This site on the 2'-5' RNA ligase from Acutalibacter poses a mixed chemical problem: its strands and loops present aromatic and aliphatic side chains among both acidic and basic ones. A binder has to cover nonpolar surface while accommodating charges of either sign. The binder here was a nanobody (VHH), and residues are numbered sequentially along each chain. All structures and outcomes below are model predictions rather than experimental results.

Target: MEKFFCVLGIYDGATQHRLEEYQRAILDQGFAGRQTMGIPFHVTLGTFGLERREELLEKLRGLCMEPVEVFFNHMGMFEGQRVLFLAPDVSRELLDLKEHFSDEKGWTAHTTMLIDERDRVLRAGEILGERFRRFSGRITGAALYEFFPSKKLGERNLEWRGAEHDN

Starting nanobody: QVQLAESGGGLVQPGGSLRLSCSASGGFFFFQAFGWYRQAPGKQRELVASILNTSSGETNYADSVKGRFTISRDNVEKRVYLEMNNLKPEDTAVYYCNAVLEDYKYWGQGTQVTVSS

A model of the two together, with the target as the first chain:
Amino acid sequence: MEKFFCVLGIYDGATQHRLEEYQRAILDQGFAGRQTMGIPFHVTLGTFGLERREELLEKLRGLCMEPVEVFFNHMGMFEGQRVLFLAPDVSRELLDLKEHFSDEKGWTAHTTMLIDERDRVLRAGEILGERFRRFSGRITGAALYEFFPSKKLGERNLEWRGAEHDN
Amino acid sequence: QVQLAESGGGLVQPGGSLRLSCSASGGFFFFQAFGWYRQAPGKQRELVASILNTSSGETNYADSVKGRFTISRDNVEKRVYLEMNNLKPEDTAVYYCNAVLEDYKYWGQGTQVTVSS
Repeated sequence: MEKFFCVLGIYDGATQHRLEEYQRAILDQGFAGRQTMGIPFHVTLGTFGLERREELLEKLRGLCMEPVEVFFNHMGMFEGQRVLFLAPDVSRELLDLKEHFSDEKGWTAHTTMLIDERDRVLRAGEILGERFRRFSGRITGAALYEFFPSKKLGERNLEWRGAEHDN
Repeated sequence: QVQLAESGGGLVQPGGSLRLSCSASGGFFFFQAFGWYRQAPGKQRELVASILNTSSGETNYADSVKGRFTISRDNVEKRVYLEMNNLKPEDTAVYYCNAVLEDYKYWGQGTQVTVSS
């Protein structure tokens, strides 16, 4: 089985709860989907091959950023209409977090709500779209995961830096 | 329904070459990885080659095909290729295209490759 790594931006508890409420709304209508289970809601910052393990762990240990405020401004679907997502706006800070790990061009920041067959995703999109209201959230961590199966290999909290004396 | 479509299989003599193609239009850019697997009669399906769908395009190969097979992708045509050179009878199998999105795997219907004198 093919294996690879992803680095994930991890939302705070309040944001996780809000995203769970939206996913619950479509689950309650029978749309459980096929997306990865057993990991928190996230934004994928990059995808990497297995040779990059030590590099990624070092980048994770060297990550020194404050929590990233995000605004979930859109819901969307990728080409093929098999992935339904909520999308945070890409601020300079979110882009900096992604670029700490990845130089990939054409990156679309998104948080997956449902992966399923086209007809099911379209119906779930209608349900979610009636309920969706734009909201603010926060990224407070980054985590390195191996897939498949999903296994967390490391993590790093984003922390507010203490105030320094103005001199 | 997501469909991967393989083509390019056939009958070839030992030492010959084939190029397999897999179309993945609709979702191609959002798959995280592509691969080719093969299954000979009575055997388990095995990974032959894989490629990440990133700008680096990191590849991986089974030991039995290293130096003979090359996986590649074409973002304009939305295709994944397997270039097979110096084919041997033991390469005879049904070859399957594979694409990965998170934990979900999409499979093609397969294309037969037969290497026989």

## Variant 1: D103F

D103, in the binder's CDR3, rested against target F148. With D103F, predicted engagement with the target remained steady. The ring reached target C6, T36 and F147, but binder E102 lost its hydrogen bonds to target T36, perhaps cancelling the gain. The starting design remained the running best.

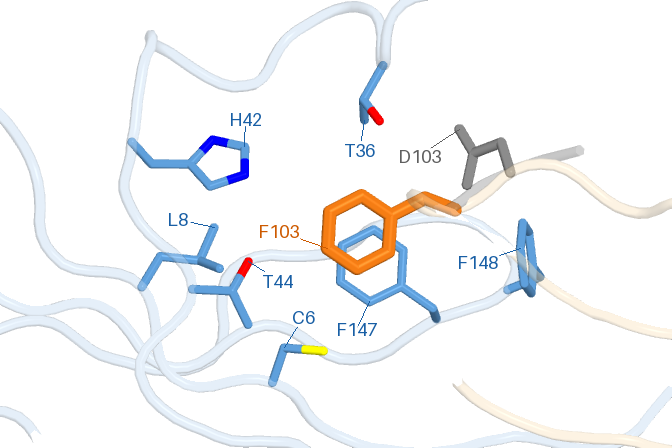
D103F with target C6, T36, F147 and F148, showing the old side chain in gray, the new one in orange and target residues in blue. Dashes in these pictures mark polar contacts in a single prediction; a bond that most other predictions lack is treated as absent in the text.

## Variant 2: S55G

S55, in CDR2, hydrogen-bonded to target E104 through both backbone and side chain. For S55G, predicted affinity fell relative to the running best. No reliable pose emerged, though the missing hydroxyl was a plausible cause.

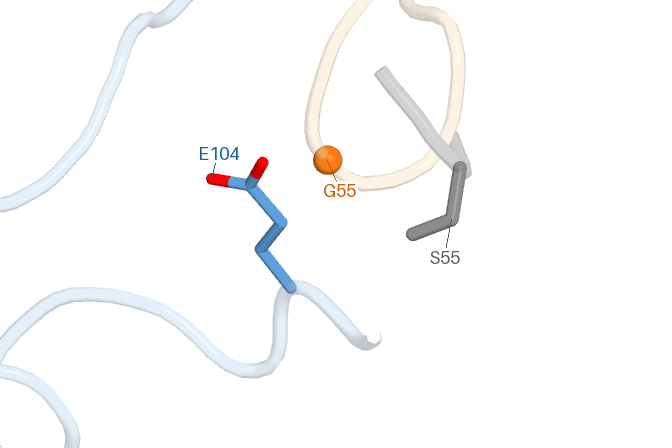
S55G with target E104.

## Variant 3: E102R and D103Y

In CDR3, E102 hydrogen-bonded to target T36 and touched target I115, while D103 met target F148. Together, E102R and D103Y made for a far worse predicted binder, which could not be placed with confidence. Charge reversal or added bulk may have been responsible, but neither replacement was isolated.

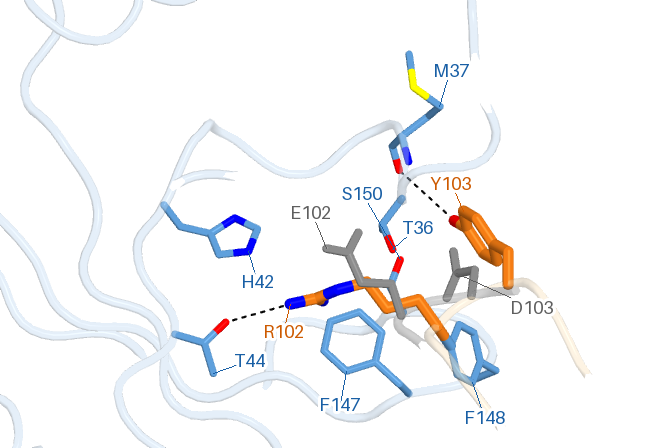
E102R and D103Y with target T36, H42, F147 and F148.

## Variant 4: S50I

S50, in CDR2, lay against target E2. S50I left modelled affinity about as it was and was not kept. Isoleucine met the same residue and binder N60 gained contact with target M1, apparently to little effect.

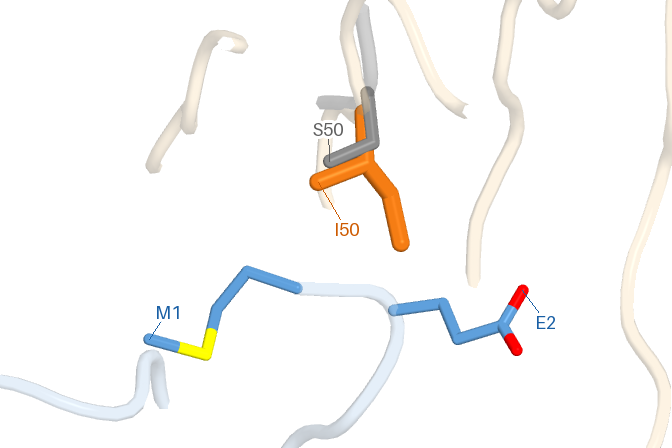
S50I with target M1 and E2.

## Variant 5: F29A and D103F

F29A shortened a CDR1 residue that only grazed target E79, and D103F again replaced the aspartate beside target F148. Predicted affinity improved, and the pair became the running best.

A29 had no lasting target contact, while F103 lay against target T36 and F147. Binder E102 traded its hydrogen bonds with target T36 for one with target H110. Since D103F alone had been neutral, removing the ring at 29 probably helped, either by itself or in combination.

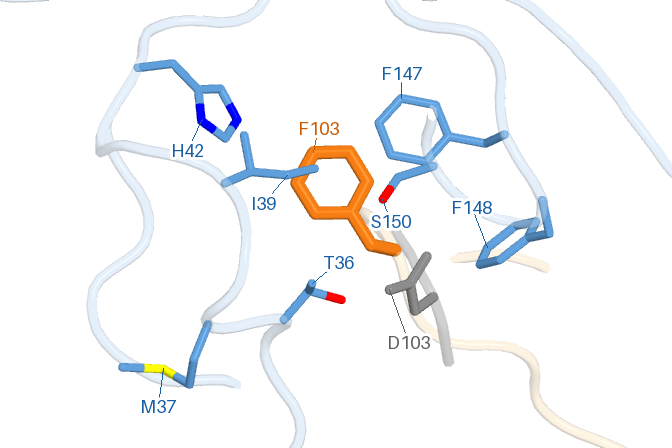
D103F with target T36, F147 and F148.

## Variant 6: E58M

E58, in CDR2, sat near the like charge of target E51. In the predictions, E58M looked like a step backward. Methionine removed the apparent repulsion and settled against target E51, so the contacts did not explain the loss.

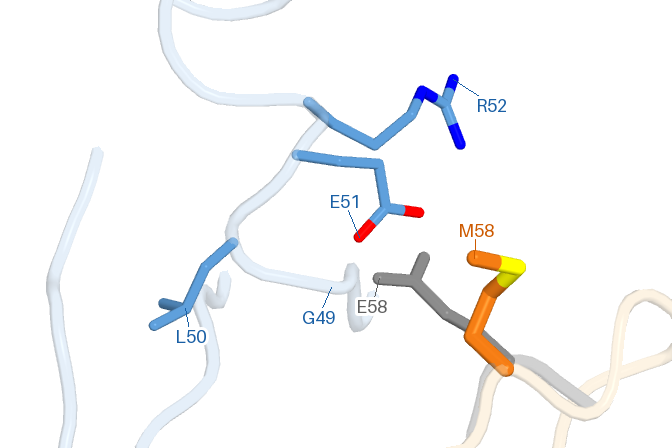
E58M with target G49, E51 and R52.

## Variant 7: F30G

F30, in CDR1, leaned on target F78 and E79. With F30G, predicted engagement intensified, and the replacement was carried forward. Glycine only brushed target F78, but the backbones of binder S25 and G27 now hydrogen-bonded to target R82, and binder A29 reached target E79. A smaller, more flexible residue may have let the loop settle differently.

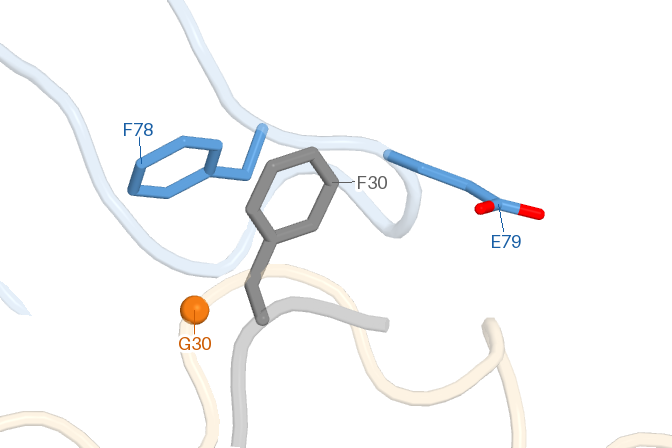
F30G with target F78 and E79.

## Variant 8: K105P

K105, in CDR3, lay against target F148. For K105P, computed affinity stayed level, and the running best was unchanged. Proline kept that contact and added target M1. Elsewhere, contacts with the target's N-terminus were both gained and lost, which may have balanced out.

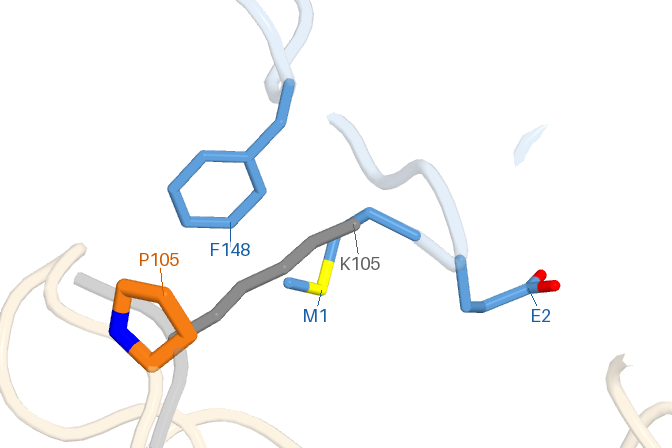
K105P with target M1, E2 and F148.

## Variant 9: S55G and E58T

In CDR2, S55 hydrogen-bonded to target E104, while E58 now bonded to the backbone of target G49 and formed a salt bridge with target R52. S55G with E58T made for a worse predicted binder. G55 and T58 only skimmed target E104 and E51, respectively. The lost polar contacts were a likely cause, though the share due to E58T was unclear.

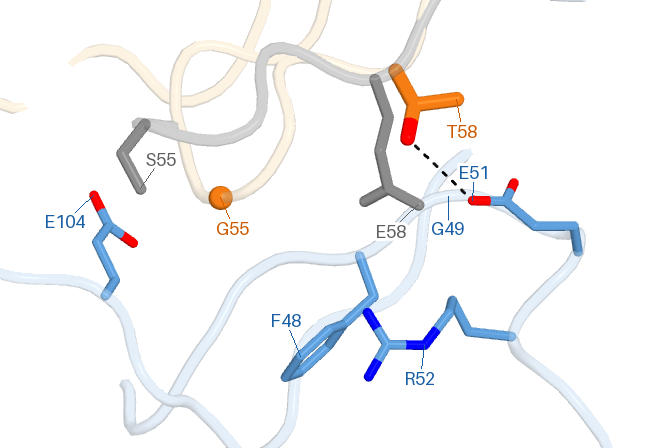
S55G and E58T with target G49, E51, R52 and E104.

## Variant 10: Y104A

Y104, in CDR3, touched target R34 and M37 and hydrogen-bonded to the backbone of target T36. Y104A left predicted affinity essentially unchanged and was not adopted. Alanine still met target R34, and a new bond from the binder K105 backbone to that arginine may have compensated for the missing ring.

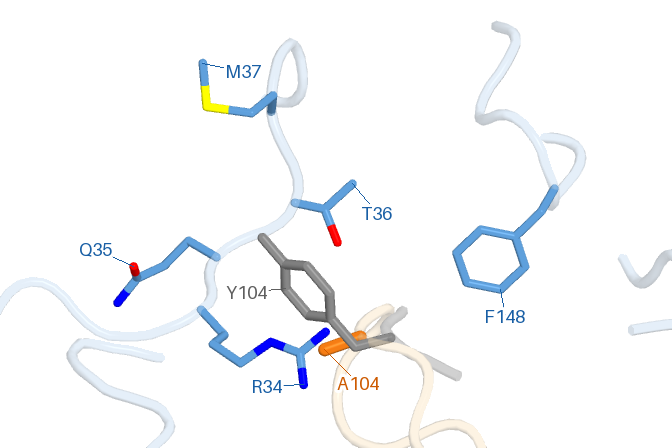
Y104A with target R34, T36 and M37.

## Variant 11: S55G

S55G was tried alone on the updated running best, where serine still held target E104 by backbone and hydroxyl. Predicted affinity worsened. Glycine made no persistent target contact, supporting the inference that the serine anchored CDR2.

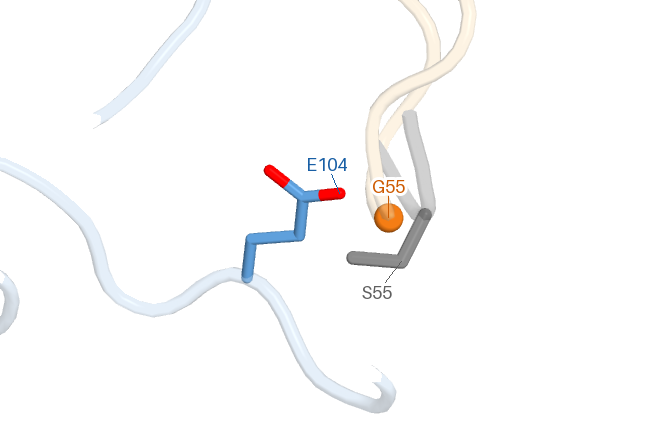
S55G with target E104.

## Variant 12: L101D

L101, in CDR3, made nonpolar contacts with target V83 and I115. L101D looked like an improvement in the predictions and joined the running best.

Aspartate formed a salt bridge with target R82, which gave up its bonds to binder S25 and G27. Binder E102 gained hydrogen bonds to target H42 and T44, and binder Q32 reached target T47. The charge pair and these new contacts probably outweighed the leucine's packing.

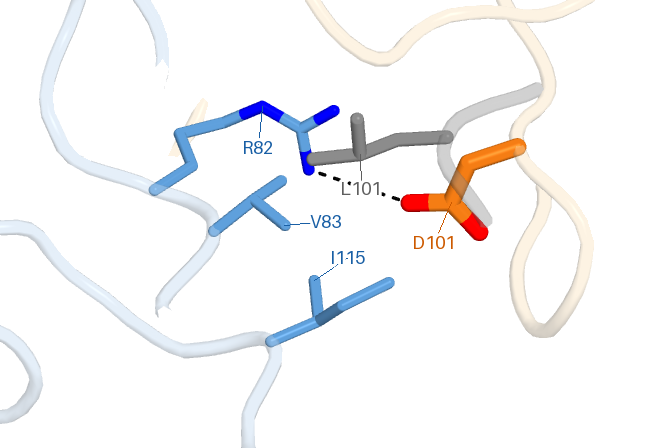
L101D with target R82, V83 and I115.

## Variant 13: K105P

K105 still rested on target F148 when K105P was tried again. This time, predicted engagement faded. Proline touched target M1 without keeping target F148, and binder Y106 lost its hydrogen bond to target R82. With D101 present, CDR3 may have been less able to accommodate proline's constrained backbone.

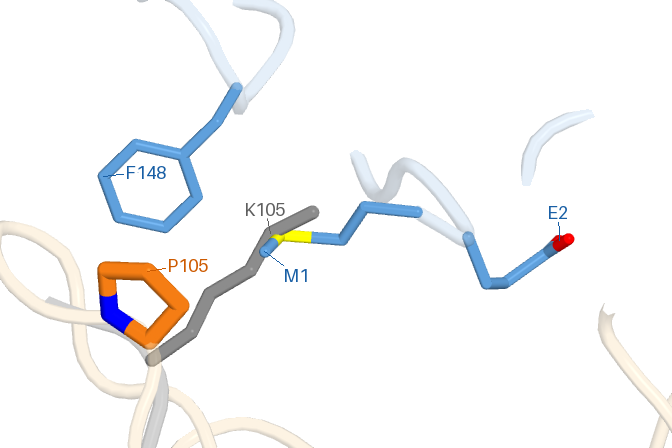
K105P with target M1, E2 and F148.

## Variant 14: S55G and Y104A

Binder S55 was bonded to target E104, and binder Y104 lay against target R34. For S55G with Y104A, modelled affinity fell. G55 kept the backbone bond but lacked the side-chain one, and A104 only grazed target R34 and F148. Binder Y106 also lost its bond to target R82. Earlier variants pointed toward S55G, although either replacement could have contributed here.

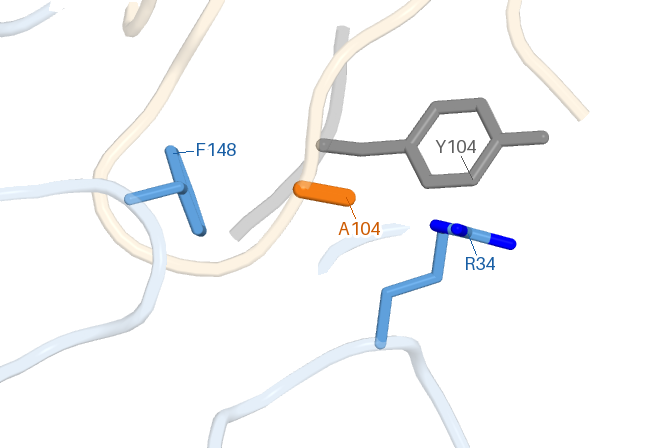
Y104A with target R34 and F148.

## Variant 15: Y106R

Y106, in CDR3, hydrogen-bonded to target R82. Y106R made for a far worse predicted binder. It put a positive charge close to that arginine, probably turning an attraction into a repulsion beside the salt bridge from binder D101.

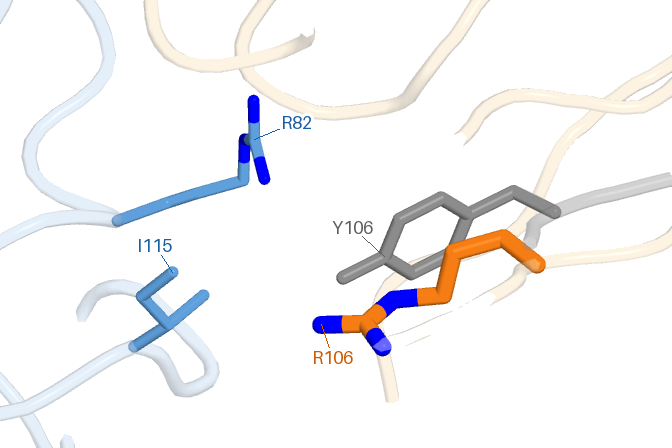
Y106R with target R82 and I115.

## Variant 16: L52M

L52, in CDR2, nestled against target M1, T47 and F48. L52M weakened predicted affinity. Methionine kept target F48 but exchanged the other partners for target F4. Both side chains are nonpolar, so branched leucine may simply have fitted better than flexible methionine.

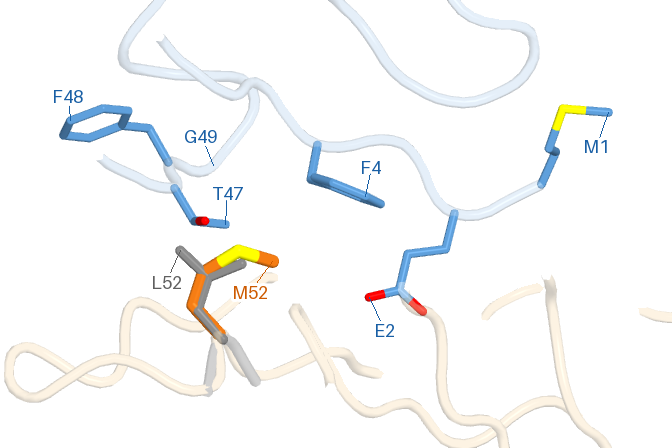
L52M with target M1, F4, T47 and F48.

## Variant 17: F31L

F31L replaced a CDR1 ring that lay against target R82. Computed affinity worsened. Leucine made only glancing contact, suggesting that the arginine favored a flat aromatic face, possibly through a cation–π interaction.

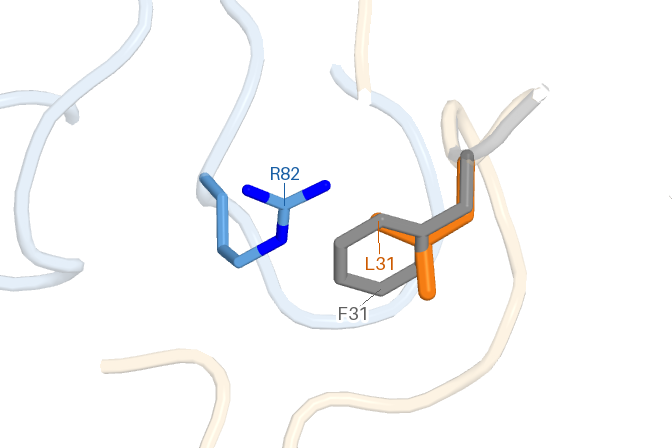
F31L with target R82.

## The final design

The overall best was variant 12, carrying F29A, F30G, L101D and D103F. It was predicted to bind far better than the starting nanobody, and its interface was modelled with confidence.

Final nanobody: QVQLAESGGGLVQPGGSLRLSCSASGGFAGFQAFGWYRQAPGKQRELVASILNTSSGETNYADSVKGRFTISRDNVEKRVYLEMNNLKPEDTAVYYCNAVDEFYKYWGQGTQVTVSS

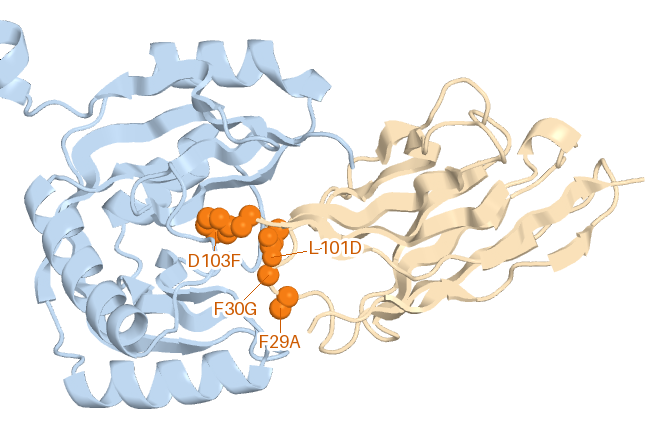
The final complex, with the target in pale blue, the binder in pale orange and side chains that differ from the start as orange spheres.

## What this target wants

The predictions favored surrounding target R82 with complementary binder residues: an acid at 101, an aromatic ring at 31 and a hydrogen-bonding tyrosine at 106. In CDR2, they favored serine at 55 for target E104, leucine at 52 for target T47 and F48, and glutamate at 58 near target R52. Small residues suited CDR1 positions 29 and 30, although A29 was only tested alongside F103.

In the final model, binder E102 bonded to target H42 and T44, and binder F103 lay against target R34, Q35 and I115, but neither had a benefit shown in isolation. Positions 50 and 104 tolerated the single replacements tried.

The predictions most strongly disfavored arginine at 106 and the E102R and D103Y pair. They also argued against glycine at 55 in every background tried, and against proline at 105 once D101 was present.